# Reading the interface of a minibinder, edit by edit

The target is the DUF4265 domain-containing protein from Enhygromyxa salina: MSPSVKIVFELKPDEDGFPPVGSESINGSPERDGSFILDNTPFFVTDVALGDRVAAHEIAGTEGQFAFSHVIEPSQVKSISIIFLVDELKEQIFQYLRGQGCYCEYGDFGALEMLAVSIPDTCDYGPLRSYLMDHEQNNILSFAELAV

The starting design is a 94-residue minibinder: LKVTFASKAVVEGGKPVASLKVKIEAENEKEYREGLEKLKQALMFIKMAQKLNLKVVEKSDLEPKEKELAKKAIEMLIEKITEAFKITEEEQKQ

In silico complex, binder last:
Amino acid sequence: MSPSVKIVFELKPDEDGFPPVGSESINGSPERDGSFILDNTPFFVTDVALGDRVAAHEIAGTEGQFAFSHVIEPSQVKSISIIFLVDELKEQIFQYLRGQGCYCEYGDFGALEMLAVSIPDTCDYGPLRSYLMDHEQNNILSFAELAV
Amino acid sequence: LKVTFASKAVVEGGKPVASLKVKIEAENEKEYREGLEKLKQALMFIKMAQKLNLKVVEKSDLEPKEKELAKKAIEMLIEKITEAFKITEEEQKQ
């Protein structure tokens, strides 16, 4: 229908300046009732996920940028953010997650290579979490459960 | 270049336990400086992840005393990460 817009989420970096950005923009698809469906995966913002229906308000003086208000209807998708501590298994992990039905996006933030992961509710999170924990224990990656 | 973490925040024998070990293995000064920056940023990310773990524990079905102990272990680890970050920053300045 309408073109995608940017849903802008305010971030509050901690005392160390992390996340290294003051906001994160996630694509939103407009719905006829004035709500938006989130179209990509967060790297930093918590408590939202791909496919969530959200309320947002146009930011004055911008075209197609909307300030996030709240989640109207959660998609039941989980949001995970991953950093890679060593690069050797990065592609293997990416392909494994996609093979499990996850949607993944790469990003670089400073010296860190990151992967944002959307885990559909049809995926059994227990074994997938165990896979991530094993790799974390072996110093290959670290991950954050942004919305689980 | 290898940057190694070993971290723990658990409840053992009715007590909160936390530990953190970090190591940089580098062949030259350039790699060492890259390792420090990577370590610093990894510590920042892991601190965020541990703060999120506090929320997971609070929402869990653990008994209140178990929640308190688990949260304390995580808080102790966050303190160790914070100290390691400060040490890493000081090393970068040298």

The binder's first helix lies against target strands carrying Ile83 and Ala144, flanked by loops that include the acidic stretch Asp14, Glu15 and Asp16. The binder's first strand and second helix also reach the site.

All structures and binding effects here are computed, not measured. Each variant is compared with the template, the best design so far.

## Alanine 42 to valine, alanine 49 to leucine

Problem: On the first helix, Ala42 grazes target Ile83, Leu85 and Leu112, while Ala49 rests on target Ala144. What do larger hydrophobic side chains do here?

Solution: Predicted affinity decreases sharply, and the template stays. Val42 holds no lasting contact, and Leu49 only brushes target Ala144. Leucine may crowd a close fit, though neither edit is tested alone.

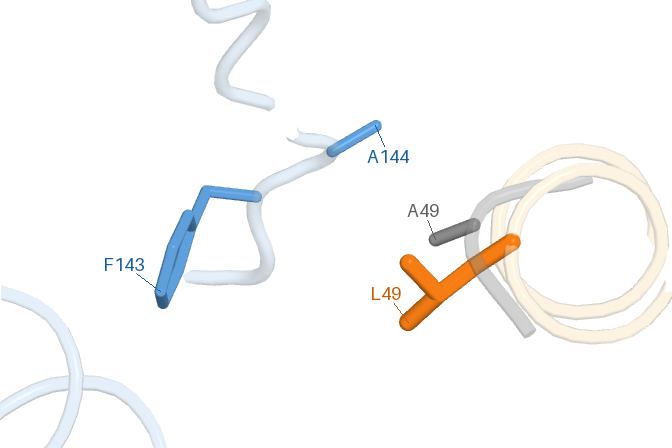
Alanine 49 to leucine beside target Phe143 and Ala144, with the old side chain gray, the new one orange and target residues blue. Throughout, dashed lines are the polar contacts of just the one model drawn; the text follows the consensus of the predictions, so the two can differ.

## Alanine 42 to lysine, leucine 52 to proline

Problem: Ala42 skims target Ile83, and Leu52, further along the helix, nestles against target Thr46 and Leu146. How do lysine and proline fare?

Solution: The modelled interaction gets much weaker, so the pair is dropped. Lys42 lies against target Ile83 and Leu85 and hydrogen-bonds to the Phe84 backbone, while Pro52 meets target Glu145. Proline, which disrupts helices, is the likelier cause.

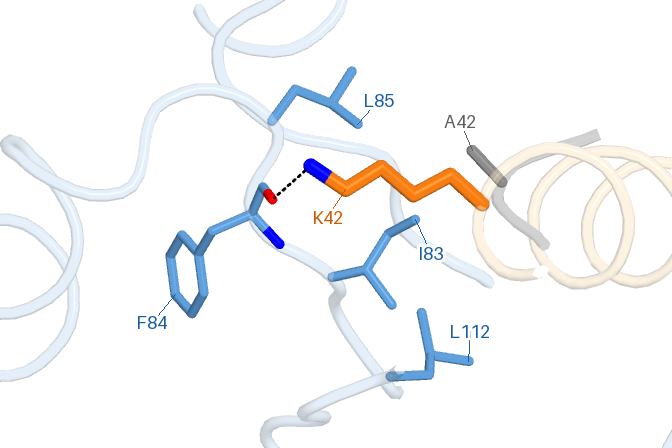
Alanine 42 to lysine, with target Ile83, Phe84, Leu85 and Leu112.

## Leucine 52 to serine, valine 56 to methionine

Problem: Leu52 covers target Thr46 and Leu146, and Val56, a turn later, grazes target Glu145 and Val148. What if the first turns polar and the second lengthens?

Solution: A large decrease in predicted affinity rules this variant out. Ser52 hydrogen-bonds to the backbone of target Glu145, which Met56 also contacts, but salt bridges to target Glu15 disappear. The new contacts probably cannot replace leucine's hydrophobic packing.

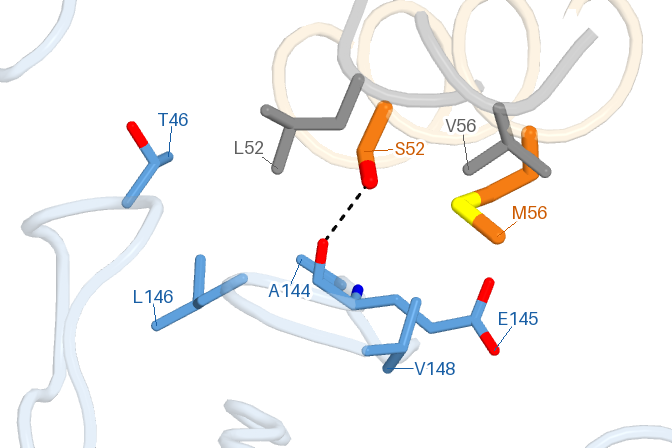
Leucine 52 to serine and valine 56 to methionine, near target Thr46, Glu145 and Leu146.

## Methionine 44 to lysine

Problem: Met44, on the first helix, lies against target Asp16 and Phe18. How does a positive charge suit this acidic loop?

Solution: Predicted affinity is about the same, and methionine stays. Lys44 keeps both contacts, presumably through its similarly long side chain. It adds a hydrogen bond to the target's Asp16 backbone, while binder Gln41 loses its own to target Ala111.

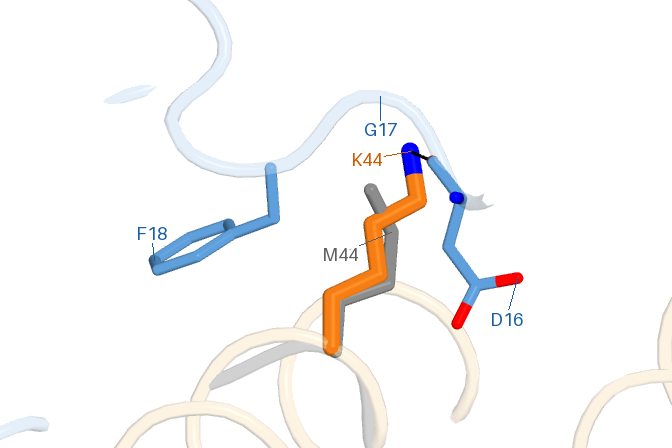
Methionine 44 to lysine, beside target Asp16, Gly17 and Phe18.

## Lysine 55 to threonine

Problem: Lys55, late in the first helix, just reaches target Asp47. What follows from a shorter, uncharged residue?

Solution: The modelled interaction hardly changes, and the template stands. Thr55 has no regular partner, and binder Lys51 loses its salt bridge to target Glu15. Lysine's faint contact at 55 apparently contributes little.

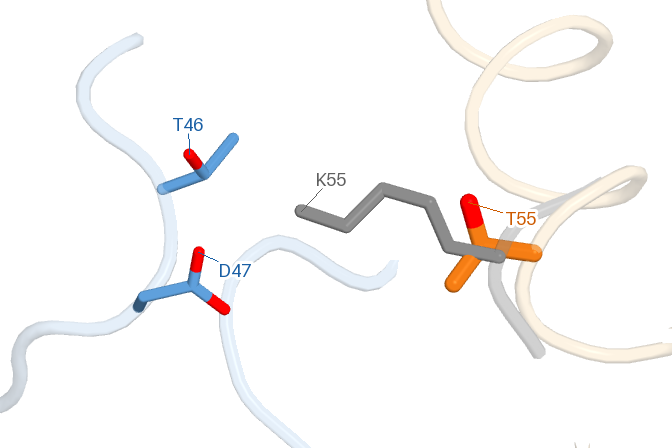
Lysine 55 to threonine, near target Thr46 and Asp47.

## Glutamine 41 to valine

Problem: Gln41, on the first helix, contacts target Gly110, Ala111 and Leu112 and hydrogen-bonds to the Ala111 backbone. How does valine compare?

Solution: Predicted affinity stays roughly level, so glutamine remains. Val41 keeps only target Leu112, and binder Phe5 lets go of target Leu85 and Asn139. These loop contacts seem dispensable, perhaps because water satisfies the polar groups equally well.

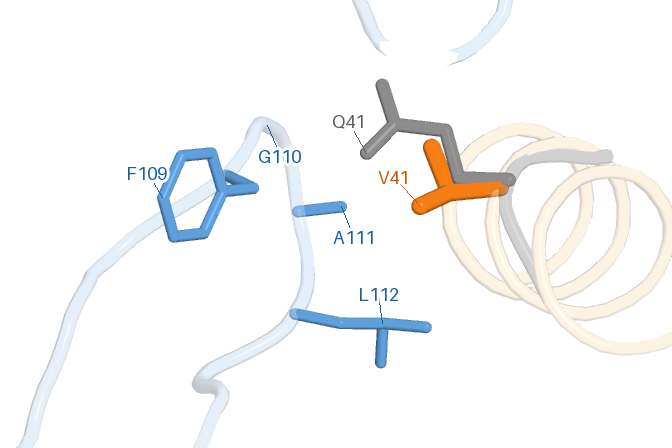
Glutamine 41 to valine, with target Gly110, Ala111 and Leu112.

## Isoleucine 46 to serine

Problem: Ile46, on the first helix, leans on target Ser142. What happens with a small polar side chain?

Solution: The modelled interaction is about as strong as before, and the edit is not kept. Ser46 only grazes target Ser142. Isoleucine probably gains little from covering that polar residue.

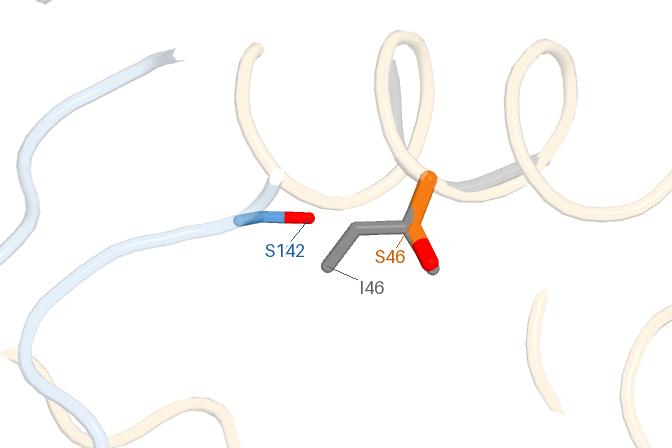
Isoleucine 46 to serine, next to target Ser142.

## Asparagine 53 to glutamate, phenylalanine 85 to alanine

Problem: Asn53, on the first helix, brushes target Glu145, and Phe85, on the second, rests on target Asp16. What comes of adding an acid and removing a ring?

Solution: Predicted affinity decreases greatly, and both edits are discarded. Neither new residue holds a target contact, and binder Gln41 leaves target Gly110 and Ala111. Repulsion from target Glu145, loss of the ring's packing, or both could be responsible.

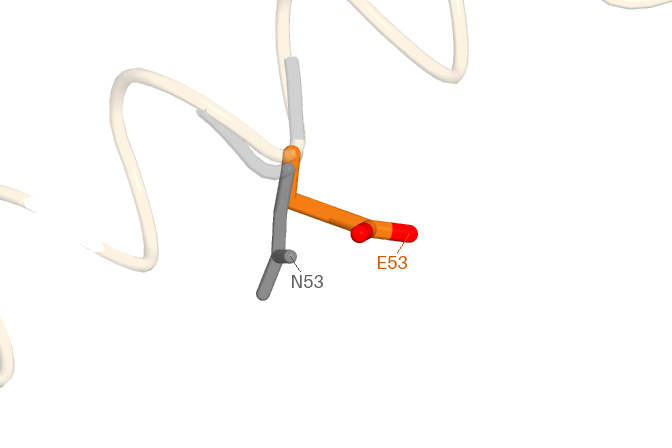
Asparagine 53 to glutamate, with the old binder laid onto the new pose and no target residue near enough to draw.

## Lysine 55 to tyrosine

Problem: Lys55 makes only glancing contact with target Asp47. What does an aromatic ring do there?

Solution: There is no real change in predicted affinity, and lysine stays. Tyr55 finds no steady partner, suggesting again that this position is peripheral. The backbone hydrogen bond to target Asn139 passes from binder Phe5 to Ala6.

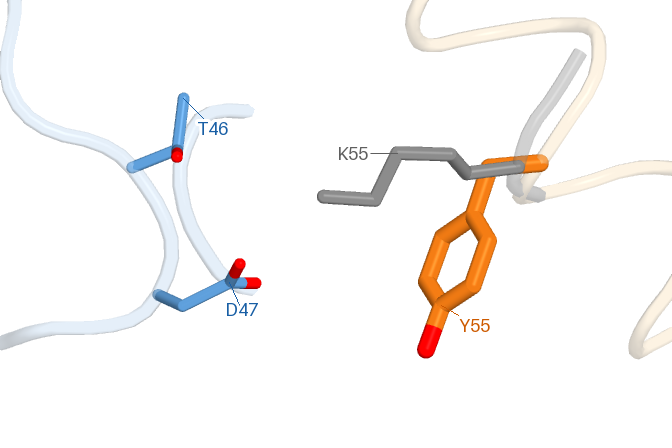
Lysine 55 to tyrosine, near target Thr46 and Asp47.

## Isoleucine 46 to methionine

Problem: Ile46 sits against target Ser142. Does a longer, flexible side chain make a difference?

Solution: The modelled interaction remains comparable, so isoleucine is retained. Met46 merely skims target Ser142, and binder Lys51 loses its bridge to target Glu15. Position 46 appears to tolerate quite different chemistry.

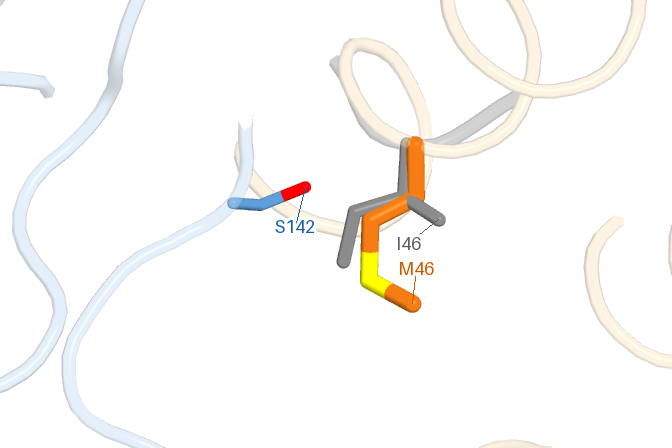
Isoleucine 46 to methionine, next to target Ser142.

## Alanine 42 to lysine

Problem: Ala42 scarcely reaches target Ile83, Leu85 and Leu112. What does lysine do on its own?

Solution: Predicted affinity increases, and this variant becomes the template. Lys42 and binder Ile46 both settle against target Ile83. Binder Ser7 takes over the backbone bond to target Asn139, while binder Gln41 loses its contact with target Gly110 and its bond to Ala111. Lysine's hydrocarbon stem probably covers surface that alanine cannot. This also points to proline as the trouble in the earlier pairing.

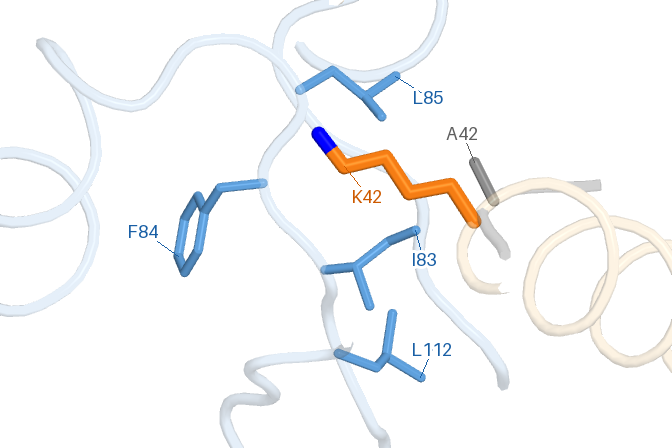
Alanine 42 to lysine, beside target Ile83, Phe84, Leu85 and Leu112.

## Phenylalanine 45 to histidine

Problem: Phe45, on the first helix, sits among target residues including Phe18, Ile83, Met114 and Ala144. How does a smaller, polar ring behave?

Solution: The modelled interaction gets far weaker, and phenylalanine stays. The binder shifts, with His45 touching target Ile83 and Leu112 and hydrogen-bonding to the Ala111 backbone. The largely hydrophobic pocket likely needs a nonpolar ring to hold the pose.

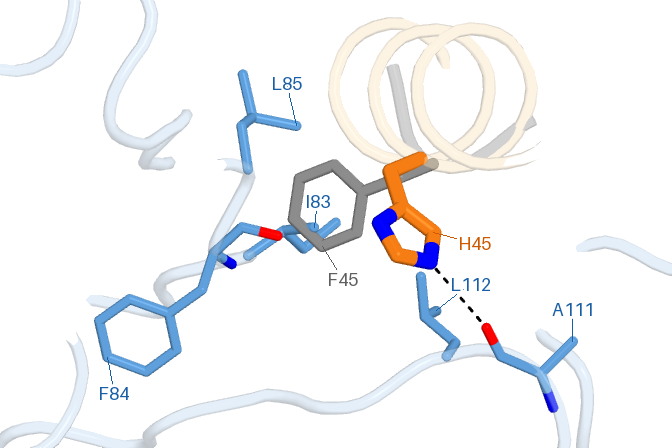
Phenylalanine 45 to histidine, with the old binder laid onto the new pose near target Ile83, Ala111 and Leu112.

## Isoleucine 46 to valine, leucine 52 to proline

Problem: In this template, Ile46 contacts target Ile83 and Ser142, and Leu52 contacts target Leu146. What do valine and proline bring?

Solution: Predicted affinity decreases steeply, and neither edit is carried forward. Val46 just brushes target Ser142, and Pro52 trades target Leu146 for Glu145. Given the earlier tolerance at 46, lost leucine packing and a strained helix are the likelier explanation.

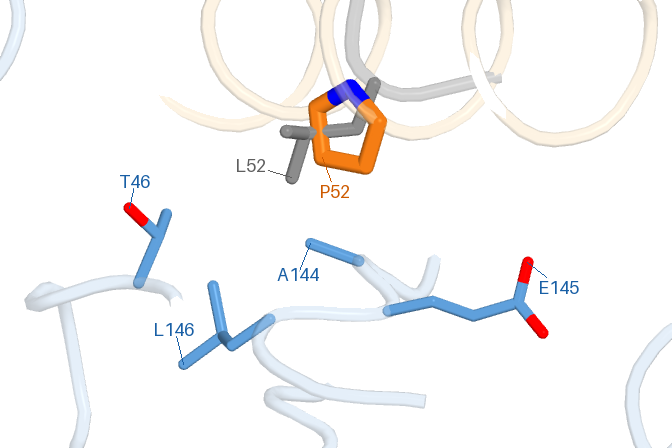
Leucine 52 to proline, with target Thr46, Glu145 and Leu146.

## Phenylalanine 85 to tyrosine

Problem: Phe85 reaches from the second helix to target Asp16. What does one added hydroxyl do?

Solution: The modelled interaction becomes much weaker, and the template holds. The pose moves, Tyr85 hydrogen-bonds to target Arg129, and binder Met44 leaves target Gly17. The hydroxyl may not fit the original arrangement, although the contacts alone do not explain so large a loss.

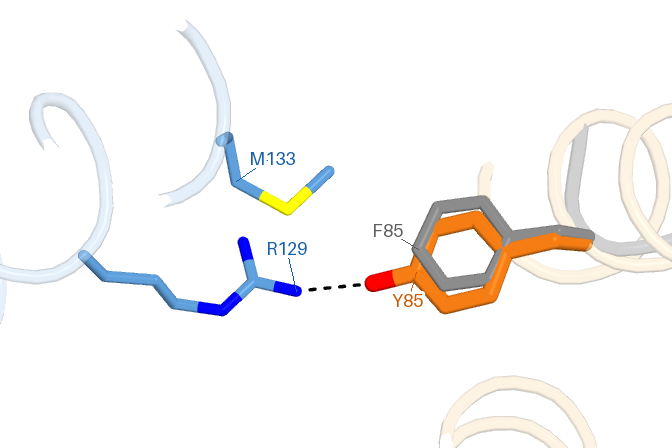
Phenylalanine 85 to tyrosine, with the old binder laid onto the new pose near target Arg129 and Met133.

## Phenylalanine 5 to isoleucine, asparagine 53 to arginine

Problem: Phe5, on the first strand, lies against target Leu85, and Asn53 grazes target Glu145. How do a smaller hydrophobe and a long basic side chain fare together?

Solution: The modelled interaction gets stronger, and both edits join the template. Ile5 only skims target Leu85 and Asn139. Arg53 forms a salt bridge with target Glu136, rests on target Phe143 and hydrogen-bonds to its backbone. These gains plausibly outweigh repulsion from nearby target Arg129, though the pairing prevents crediting either edit alone.

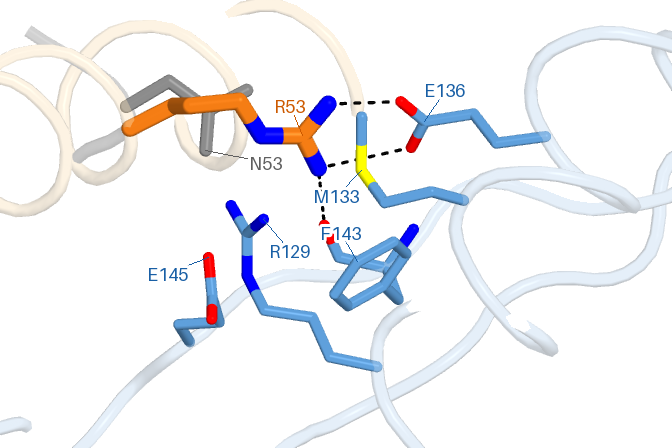
Asparagine 53 to arginine, among target Arg129, Glu136, Phe143 and Glu145.

## What the target asks of a binder

The best design overall carries phenylalanine 5 to isoleucine, alanine 42 to lysine and asparagine 53 to arginine, and its predicted affinity is far above the starting design's: LKVTIASKAVVEGGKPVASLKVKIEAENEKEYREGLEKLKQKLMFIKMAQKLRLKVVEKSDLEPKEKELAKKAIEMLIEKITEAFKITEEEQKQ

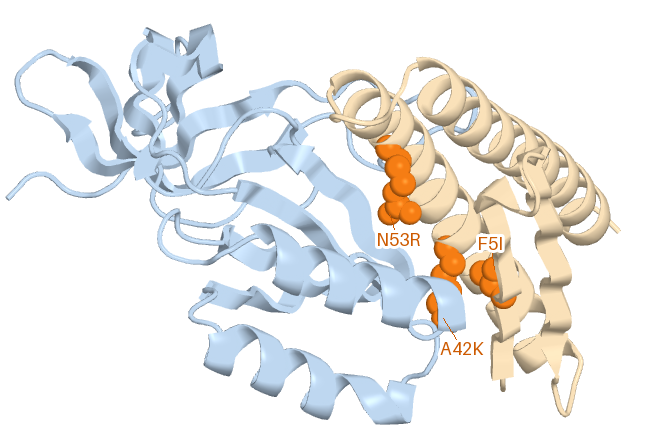
The final complex, with the target pale blue, the binder pale orange and side chains that differ from the start as orange spheres.

The predictions favor an unbroken first helix with phenylalanine at 45 in the hydrophobic pocket. Paired edits suggest keeping a small alanine at 49 and leucine at 52. On the second helix, phenylalanine is preferred at 85.

Around this core, the models favor long basic side chains: Lys42 across target Ile83 and, probably, Arg53 reaching target Glu136 and Phe143. Binder Lys47 and Lys51 pair with the acidic loop, though neither is varied. Positions 41, 44, 46 and 55 accept the single edits tried with little predicted effect.

The changes to avoid are polar rings at 45 or 85 and, less certainly, bulk at 49, proline or serine at 52, and an acid at 53. In these predictions, a new hydrogen bond is a poor trade for the packing at 45, 52 or 85.